Client: What surface does this nanobody cover on its target, the UPF0225 protein YchJ from Nitrosophilus labii?

Target sequence: MAPDALTLMKSRYCAYATGKVHYIIKTTHPDNSDYTEDTKRWKEDIALFCKNTDFLKLTVLQFIDGKEEAYVTFSAILSSGELKEKSRFLKKDGKWLYVDGEFN

Starting nanobody sequence: QVQLQESGGGLVQAGGSLRLSCAASGSSISGERVGWYRQAPGKQREFVAISFTQFLVYAGSVKGRFTISRDNAKNTVYLQMNSLEPEDTAVYYCNVRVNGQEYWGQGTQVTVSA

Here is the predicted structure of the unmutated complex.
């Protein structure tokens, strides 16, 4: 259980880099647009992404902490190109979960 | 019901470029998982490119040559194909997932001559 949203964001990056598909699903908030109770297709898409992508560098640009809501802005250098995202996290039942992001 | 119509296929010489379009109707594709797949004669349909959440994913054989994109205002998905090779010859299909349901276009033929 990650102690804050920054730790959660880093752990999800590592999970993507190591193909830990169940961890990505477990740490995704129900308000996320990909969220579904029937996770078969969701797992397949995450697995395809992990298999076909190399994770090269992660740079945290900003962390805005909060009690129930937090934001992490980062730049990730992937084999497919740079991903720059301001990720939003919410606390649910004492656990930080990824909700959505603004991408660049 | 979502309907998908591909266009932009054709005959092109090796090294050339094509841009495929997939016009969606019946539902917005904004924020939806979209993708391109292809099937060569006698082979299984294979993944080419997927736009999934914040990620773009490419098959290794097309990485660096193909680019998936979308225009939400036109409700259209694109596949820009550069540096085409004869091995890229196939019928290309657009795929969209809406409310857990997958929809497929009828396909557009791409033929790359040596």
């Amino acid at each position: 259980m990650a102690p804050d949203a920054l730790t959660l964001m880093k752990s999800r990056y590592c999970a993507y880099a190591t193909g830990k598909v169940h961890y990505i699903i477990k740490t995704t908030h129900p308000d996320n647009s990909d969220y579904t109770e029937d996770t078969k297709r969701w797992k397949e898409d995450i697995a395809l992404f992990c298999k076909n992508t190399d994770f090269l560098k992660l740079t945290v640009l900003q962390f805005i902490d909060g009690k129930e809501e937090a934001y992490v802005t980062f730049s990730a250098i992937l084999s497919s190109g740079e991903l720059k995202e301001k990720s939003r996290f919410l606390k649910k039942d004492g656990k930080w979960l990824y909700v959505d992001g603004e991408f660049n | 019901q979502v309907q998908l119509q591909e266009s932009g296929g054709g005959l092109v010489q090796a090294g050339g470029s094509l841009r495929l379009s997939c016009a969606a109707s019946g539902s917005s594709i904004s924020g939806e998982r979209v993708g391109w797949y292809r099937q060569a004669p006698g082979k299984q349909r294979e993944f080419v490119a997927i736009s999934f959440t914040q990620f773009l994913v490419y098959a290794g054989s097309v990485k660096g040559r193909f680019t998936i994109s979308r225009d939400n205002a036109k409700n259209t998905v694109y596949l820009q194909m550069n540096s085409l090779e004869p091995e890229d010859t196939a019928v290309y299909y657009c795929n969209v997932r809406v409310n857990g349901q997958e929809y497929w276009g009828q396909g557009t033929q791409v033929t790359v001559s040596a």

Consultant: It covers a helical face, including target R41, D45 and F49, along with nearby strand and loop residues. The binder reaches it mainly through CDR2, with help from CDR1, CDR3 and the framework. All structures and binding changes here are computed, and none is confirmed by measurement.

Client: In the first round, is there any binding benefit from F55Y?

Consultant: None, it's a predicted liability. Binder F55, in CDR2, rests against target Y16, F49 and L83. Tyrosine adds only a hydroxyl, but the variant has no reliable pose, so the cause is unclear. The starting design remains the parent sequence, on which the next mutation is made.

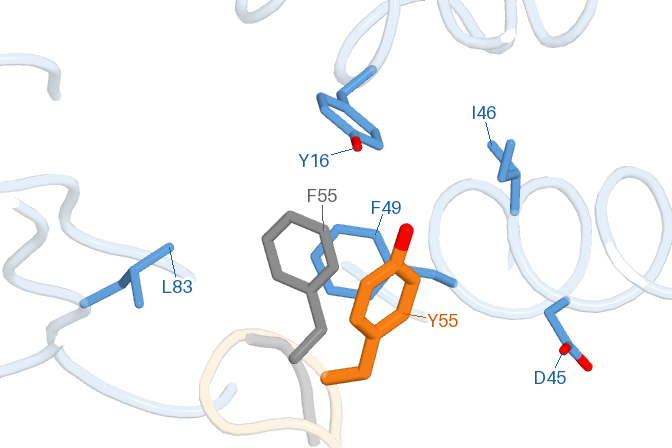
F55Y is shown near target Y16, F49 and L83, with the old side chain gray, the new one orange and target residues blue. In every panel, a dashed line is a polar contact in that particular model; the text goes by what most predictions agree on, which may be fewer bonds.

Client: Is G100L expected to be affinity-enhancing or affinity-reducing?

Consultant: Expected to be reducing. Binder G100, in CDR3, has no consistent target contact, and the leucine variant can't be placed with confidence. The contacts don't explain this loss.

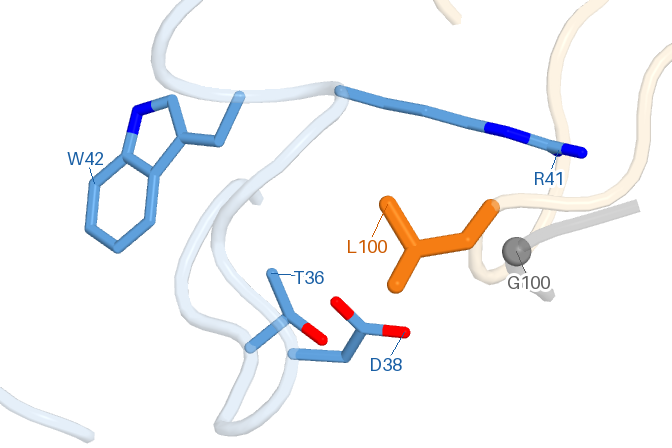
G100L is laid onto the earlier design's pose, near target T36, D38, R41 and W42.

Client: Is the F55N variant a stronger or weaker binder than the parent sequence?

Consultant: Weaker, by prediction, and its pose is uncertain. A small, polar asparagine probably can't replace the ring's packing against target Y16, F49 and L83.

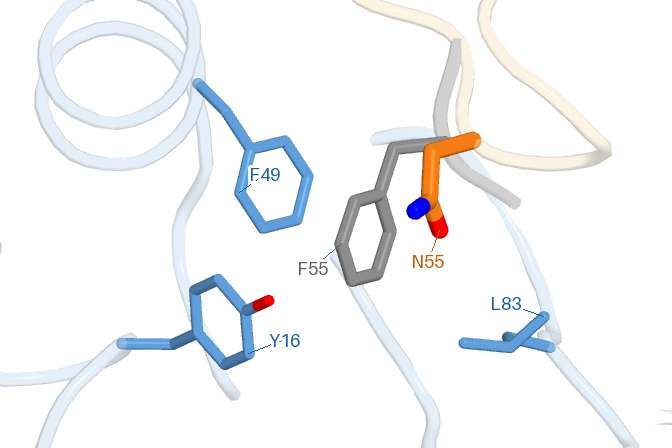
F55N is laid onto the earlier design's pose, beside target Y16, F49 and L83.

Client: Any binding benefit from F52W?

Consultant: Yes, a predicted benefit. In CDR2, phenylalanine lies against target W42, D45 and I46. Tryptophan keeps the D45 contact and hydrogen-bonds to target D34, so its ring NH may suit this acidic patch. Binder R33 also gains packing against target D45, and binder V57 against target L48. F52W joins the parent sequence.

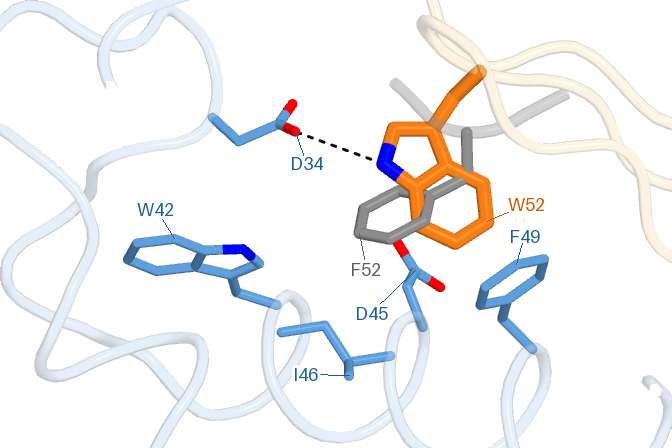
F52W is shown with target D34, W42, D45 and I46.

Client: Is G100R/Q101N/E102Y expected to enhance or reduce affinity?

Consultant: Expected to reduce it. In CDR3, arginine trades binder G100's backbone hydrogen bond to target R41, present in this parent, for bonds to the backbone of target P30, N32 and Y35. Binder N101 loses a marginal contact with R41, and Y102 replaces a salt bridge to it with packing.

The pose shifts as well. Among other changes, binder R97 gains a salt bridge to target D34, while binder Q54 loses its hydrogen bond to target E85 and the packing gained last round disappears. No single mutation can be blamed.

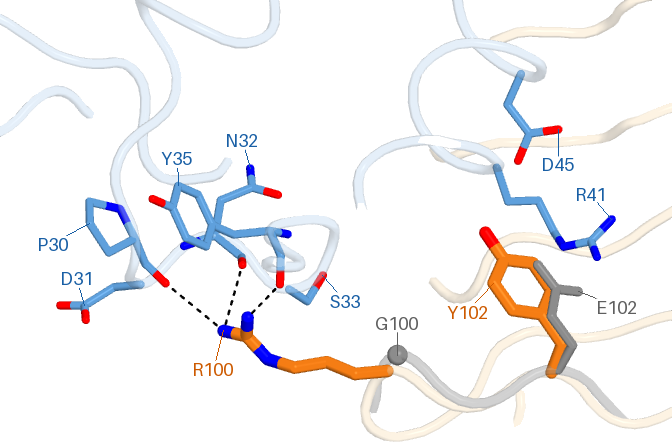
G100R/E102Y is shown with the old binder laid onto the new pose, near target P30, N32, Y35 and R41.

Client: With W52 in place, is the F55Y variant stronger or weaker than the parent sequence?

Consultant: Predicted to be weaker. Tyrosine keeps the ring's contacts with target Y16 and F49 and adds a hydrogen bond to Y16. Those contacts don't account for the setback, but they show that an extra hydrogen bond guarantees nothing.

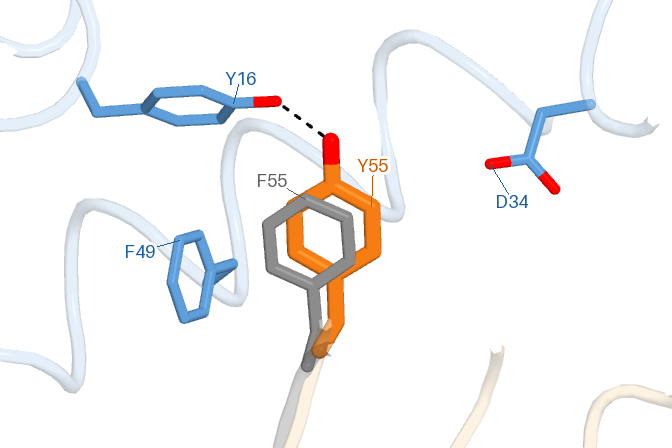
F55Y is shown with target Y16, D34 and F49.

Client: Does R33P bring any binding benefit?

Consultant: None, it's a large predicted liability. Binder R33, in CDR1, lies against target D45 and forms a salt bridge with it. Proline removes the charge and constrains the backbone, and either could explain why no dependable pose emerges.

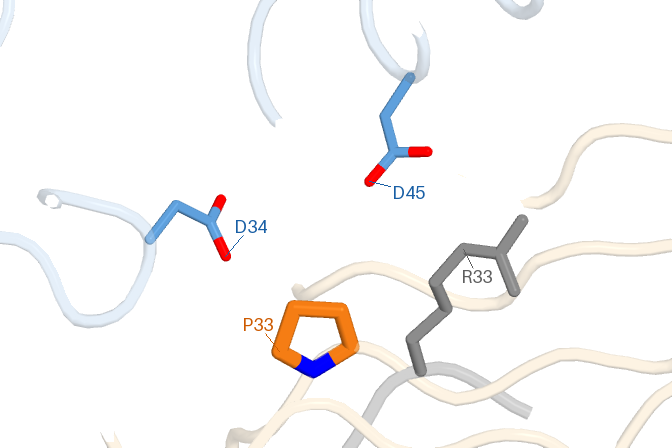
R33P is shown with target D34 and D45.

Client: Should R97M be affinity-enhancing or affinity-reducing?

Consultant: Expected to be strongly reducing, with no trustworthy pose. Binder R97, in CDR3, forms a salt bridge with target D45 while resting against the like-charged target R41. Methionine would remove that repulsion, but the salt bridge probably matters more.

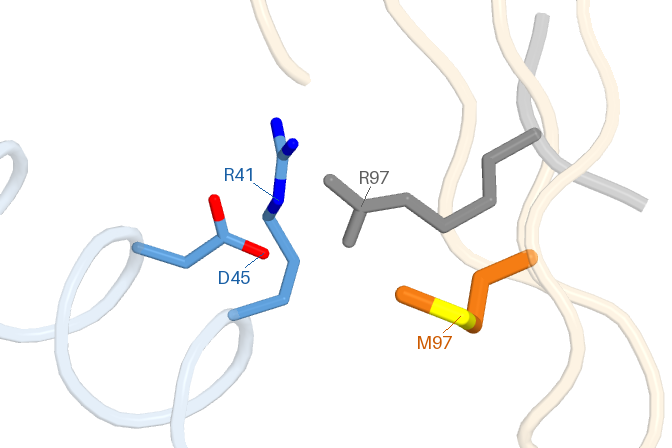
R97M is shown with target R41 and D45.

Client: Does W52K/Q54R/F55Y bind more strongly or more weakly than the parent sequence?

Consultant: Far more weakly, as modelled. In the parent, binder W52 contacts target D34 and D45, and binder F55 meets target Y16 and F49. Binder Q54 lies against target L83 and F103 and hydrogen-bonds to E85 and Y98. The variant's placement is unresolved. Two long, positive side chains may fit poorly in CDR2 despite the acids nearby, but the three effects can't be separated.

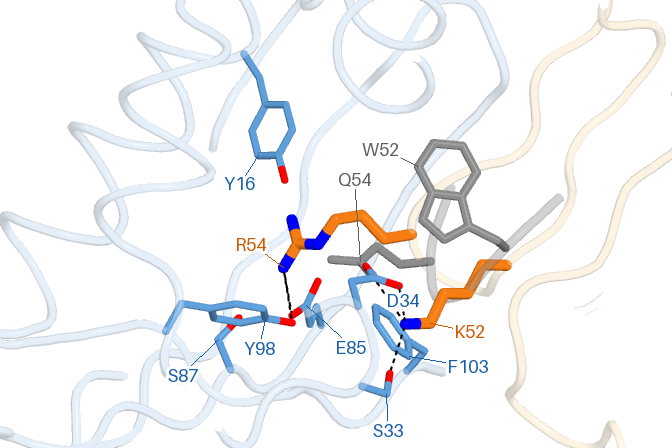
W52K/Q54R is shown with target D34, E85, Y98 and F103.

Client: Any gain in binding from F55L?

Consultant: None, a large loss is predicted, and the binder has no convincing pose. Leucine is hydrophobic too, so target Y16 and F49 seem to call specifically for a broad, flat ring.

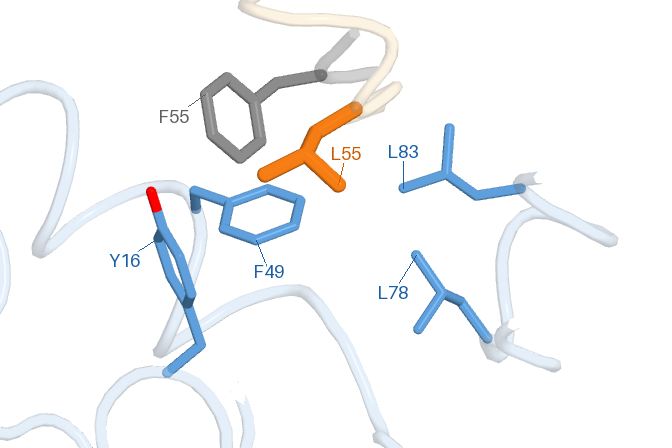
F55L is shown with target Y16, F49, L78 and L83.

Client: Is G100Y expected to raise or lower affinity?

Consultant: Expected to raise it greatly, and it enters the parent sequence. Binder Y100 makes the same backbone hydrogen bond to target R41 as glycine, while binder E102 loses its salt bridge to R41. The contacts leave this gain unexplained.

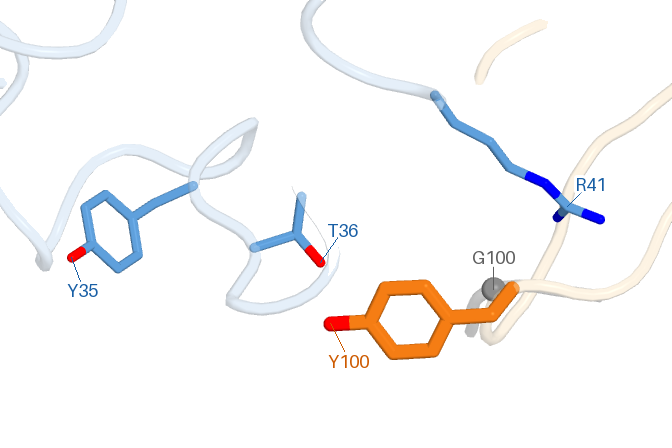
G100Y is shown with target Y35, T36 and R41.

Client: Is the T53S/Y100Q/E102D variant stronger or weaker than that parent?

Consultant: Stronger, by prediction, so all three are carried forward. In CDR2, binder T53 only grazes target S33, D34 and F103, whereas serine hydrogen-bonds to D34. Binder Q100 keeps the backbone bond to target R41, and D102 turns a glancing contact with R41 into a salt bridge. The smaller serine and aspartate may position their polar groups better, though no mutation can be credited alone.

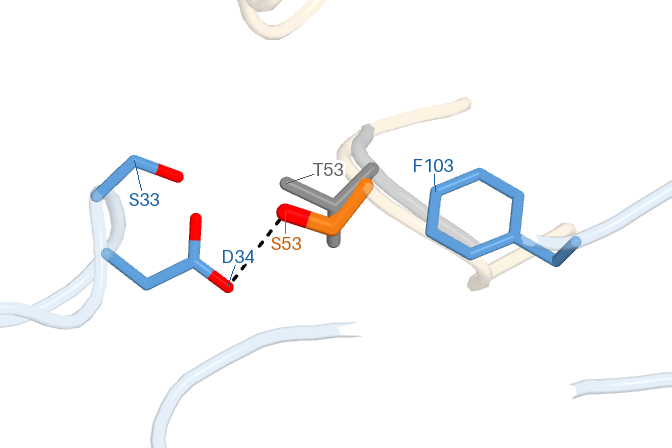
T53S is shown with target S33, D34 and F103.

Client: On this parent sequence, any binding benefit from F55Y?

Consultant: Yes, a predicted benefit, and it's kept. Tyrosine retains the packing against target Y16 and F49, hydrogen-bonds to Y16 and now reaches target I46, although binder Q54 loses its bond to target E85. Since round six, the parent has changed at positions 53, 100 and 102, which may let the ring settle differently. A mutation's value can depend on the sequence around it.

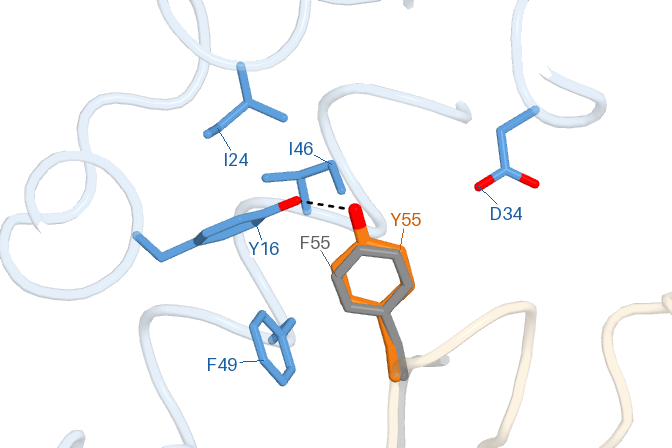
F55Y is shown with target Y16, I46 and F49.

Client: Is Y55L expected to be affinity-enhancing or affinity-reducing?

Consultant: Expected to be sharply reducing, with the pose in doubt. Leucine can't hydrogen-bond to target Y16 and probably fills the space by target I46 and F49 less well. As with F55L, that suggests a need for an aromatic ring.

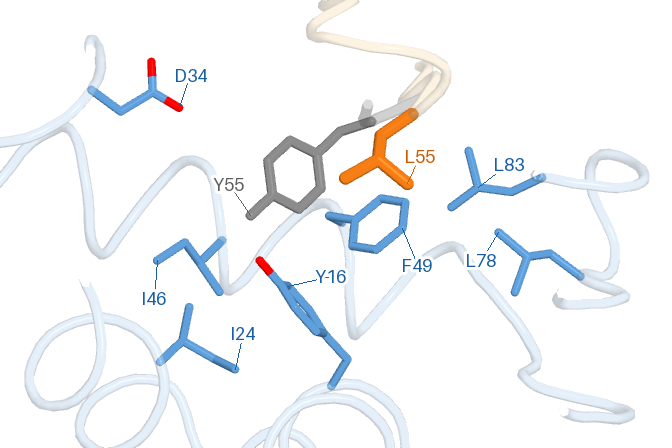
Y55L is shown with target Y16, I46, F49 and L83.

Client: Does Q54W make a stronger or weaker binder than the parent sequence?

Consultant: A much weaker one, as computed. Tryptophan keeps glutamine's contacts with target L83 and F103 and adds Y16 and F49. However, the hydrogen bond to target Y98 goes, as does binder S53's bond to target D34. The added bulk apparently can't make up for those polar links.

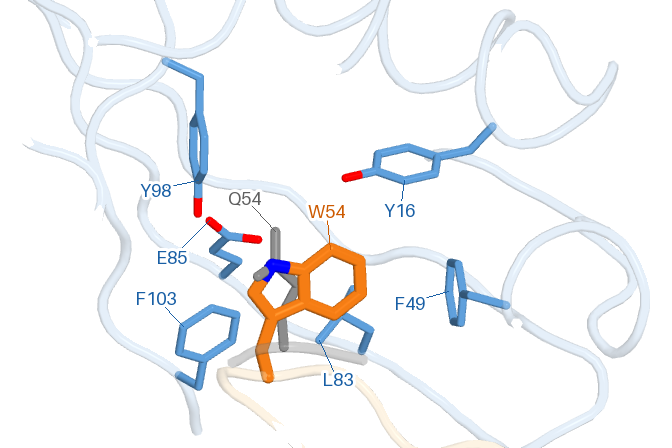
Q54W is shown with target Y16, F49, L83, Y98 and F103.

Client: Any binding benefit from L56F/Y58V/D102V?

Consultant: None, it's a major predicted liability. In CDR2, binder L56 only brushes target F49, T53 and S80, and binder Y58 rests on S80. In CDR3, D102 pairs with target R41. The variant has no reliable pose. Losing the charge or the tyrosine ring could matter, as could crowding at position 56, but this round can't tell them apart.

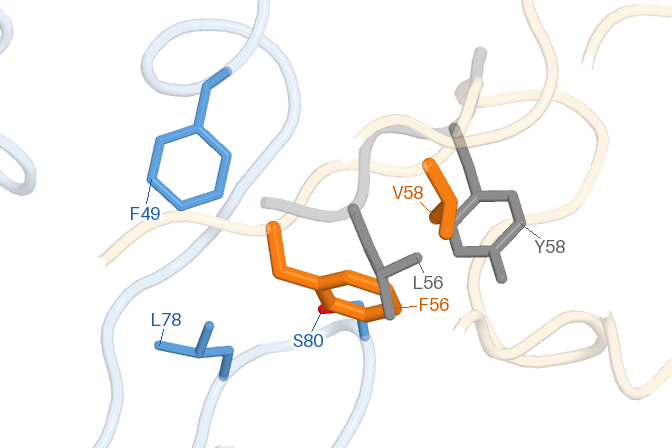
L56F/Y58V is shown with target F49, L78 and S80.

Client: Which design comes out best overall?

Consultant: The one from round thirteen, which differs from the start by F52W/T53S/F55Y/G100Q/E102D. It is predicted to bind far better than the starting design, with a confidently modelled interface.

Final sequence: QVQLQESGGGLVQAGGSLRLSCAASGSSISGERVGWYRQAPGKQREFVAISWSQYLVYAGSVKGRFTISRDNAKNTVYLQMNSLEPEDTAVYYCNVRVNQQDYWGQGTQVTVSA

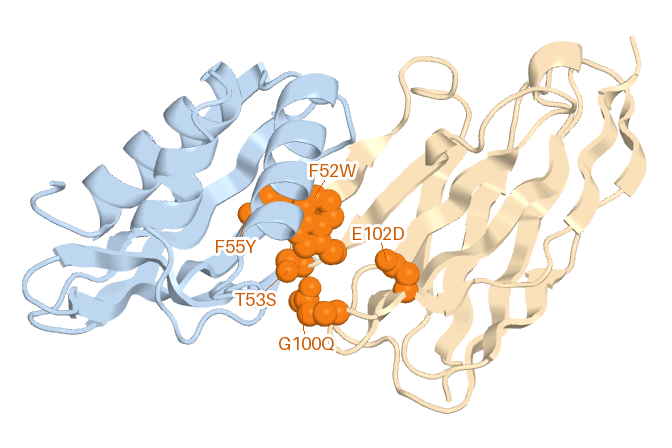
The whole final complex is shown with the target pale blue, the binder pale orange and side chains that differ from the start as orange spheres.

Client: So what does this target want from a binder?

Consultant: The predictions favor complementary charges along the helix: binder R33 and R97 against target D45, and probably an acid at binder 102 against target R41. Binder 100 holds R41 through its backbone, and its side chain follows no clear rule, with tyrosine helping, glutamine acceptable alongside other mutations and leucine hurting in the starting design.

In CDR2, they favor tryptophan at 52 against target D45, and glutamine at 54, which bonds to target Y98 while touching L83 and F103. Serine at binder 53 appears to suit target D34, though it is never tried alone. Binder 55 needs an aromatic ring against target Y16 and F49, with tyrosine beating phenylalanine only in the later parent. Binder F47, V57, Y58 and K63 complete the interface around target L48, F49, N52 and S80, but none is varied on its own.

The predictions argue against removing either arginine, putting leucine or asparagine at 55, or trading the hydrogen bond at 54 for bulk.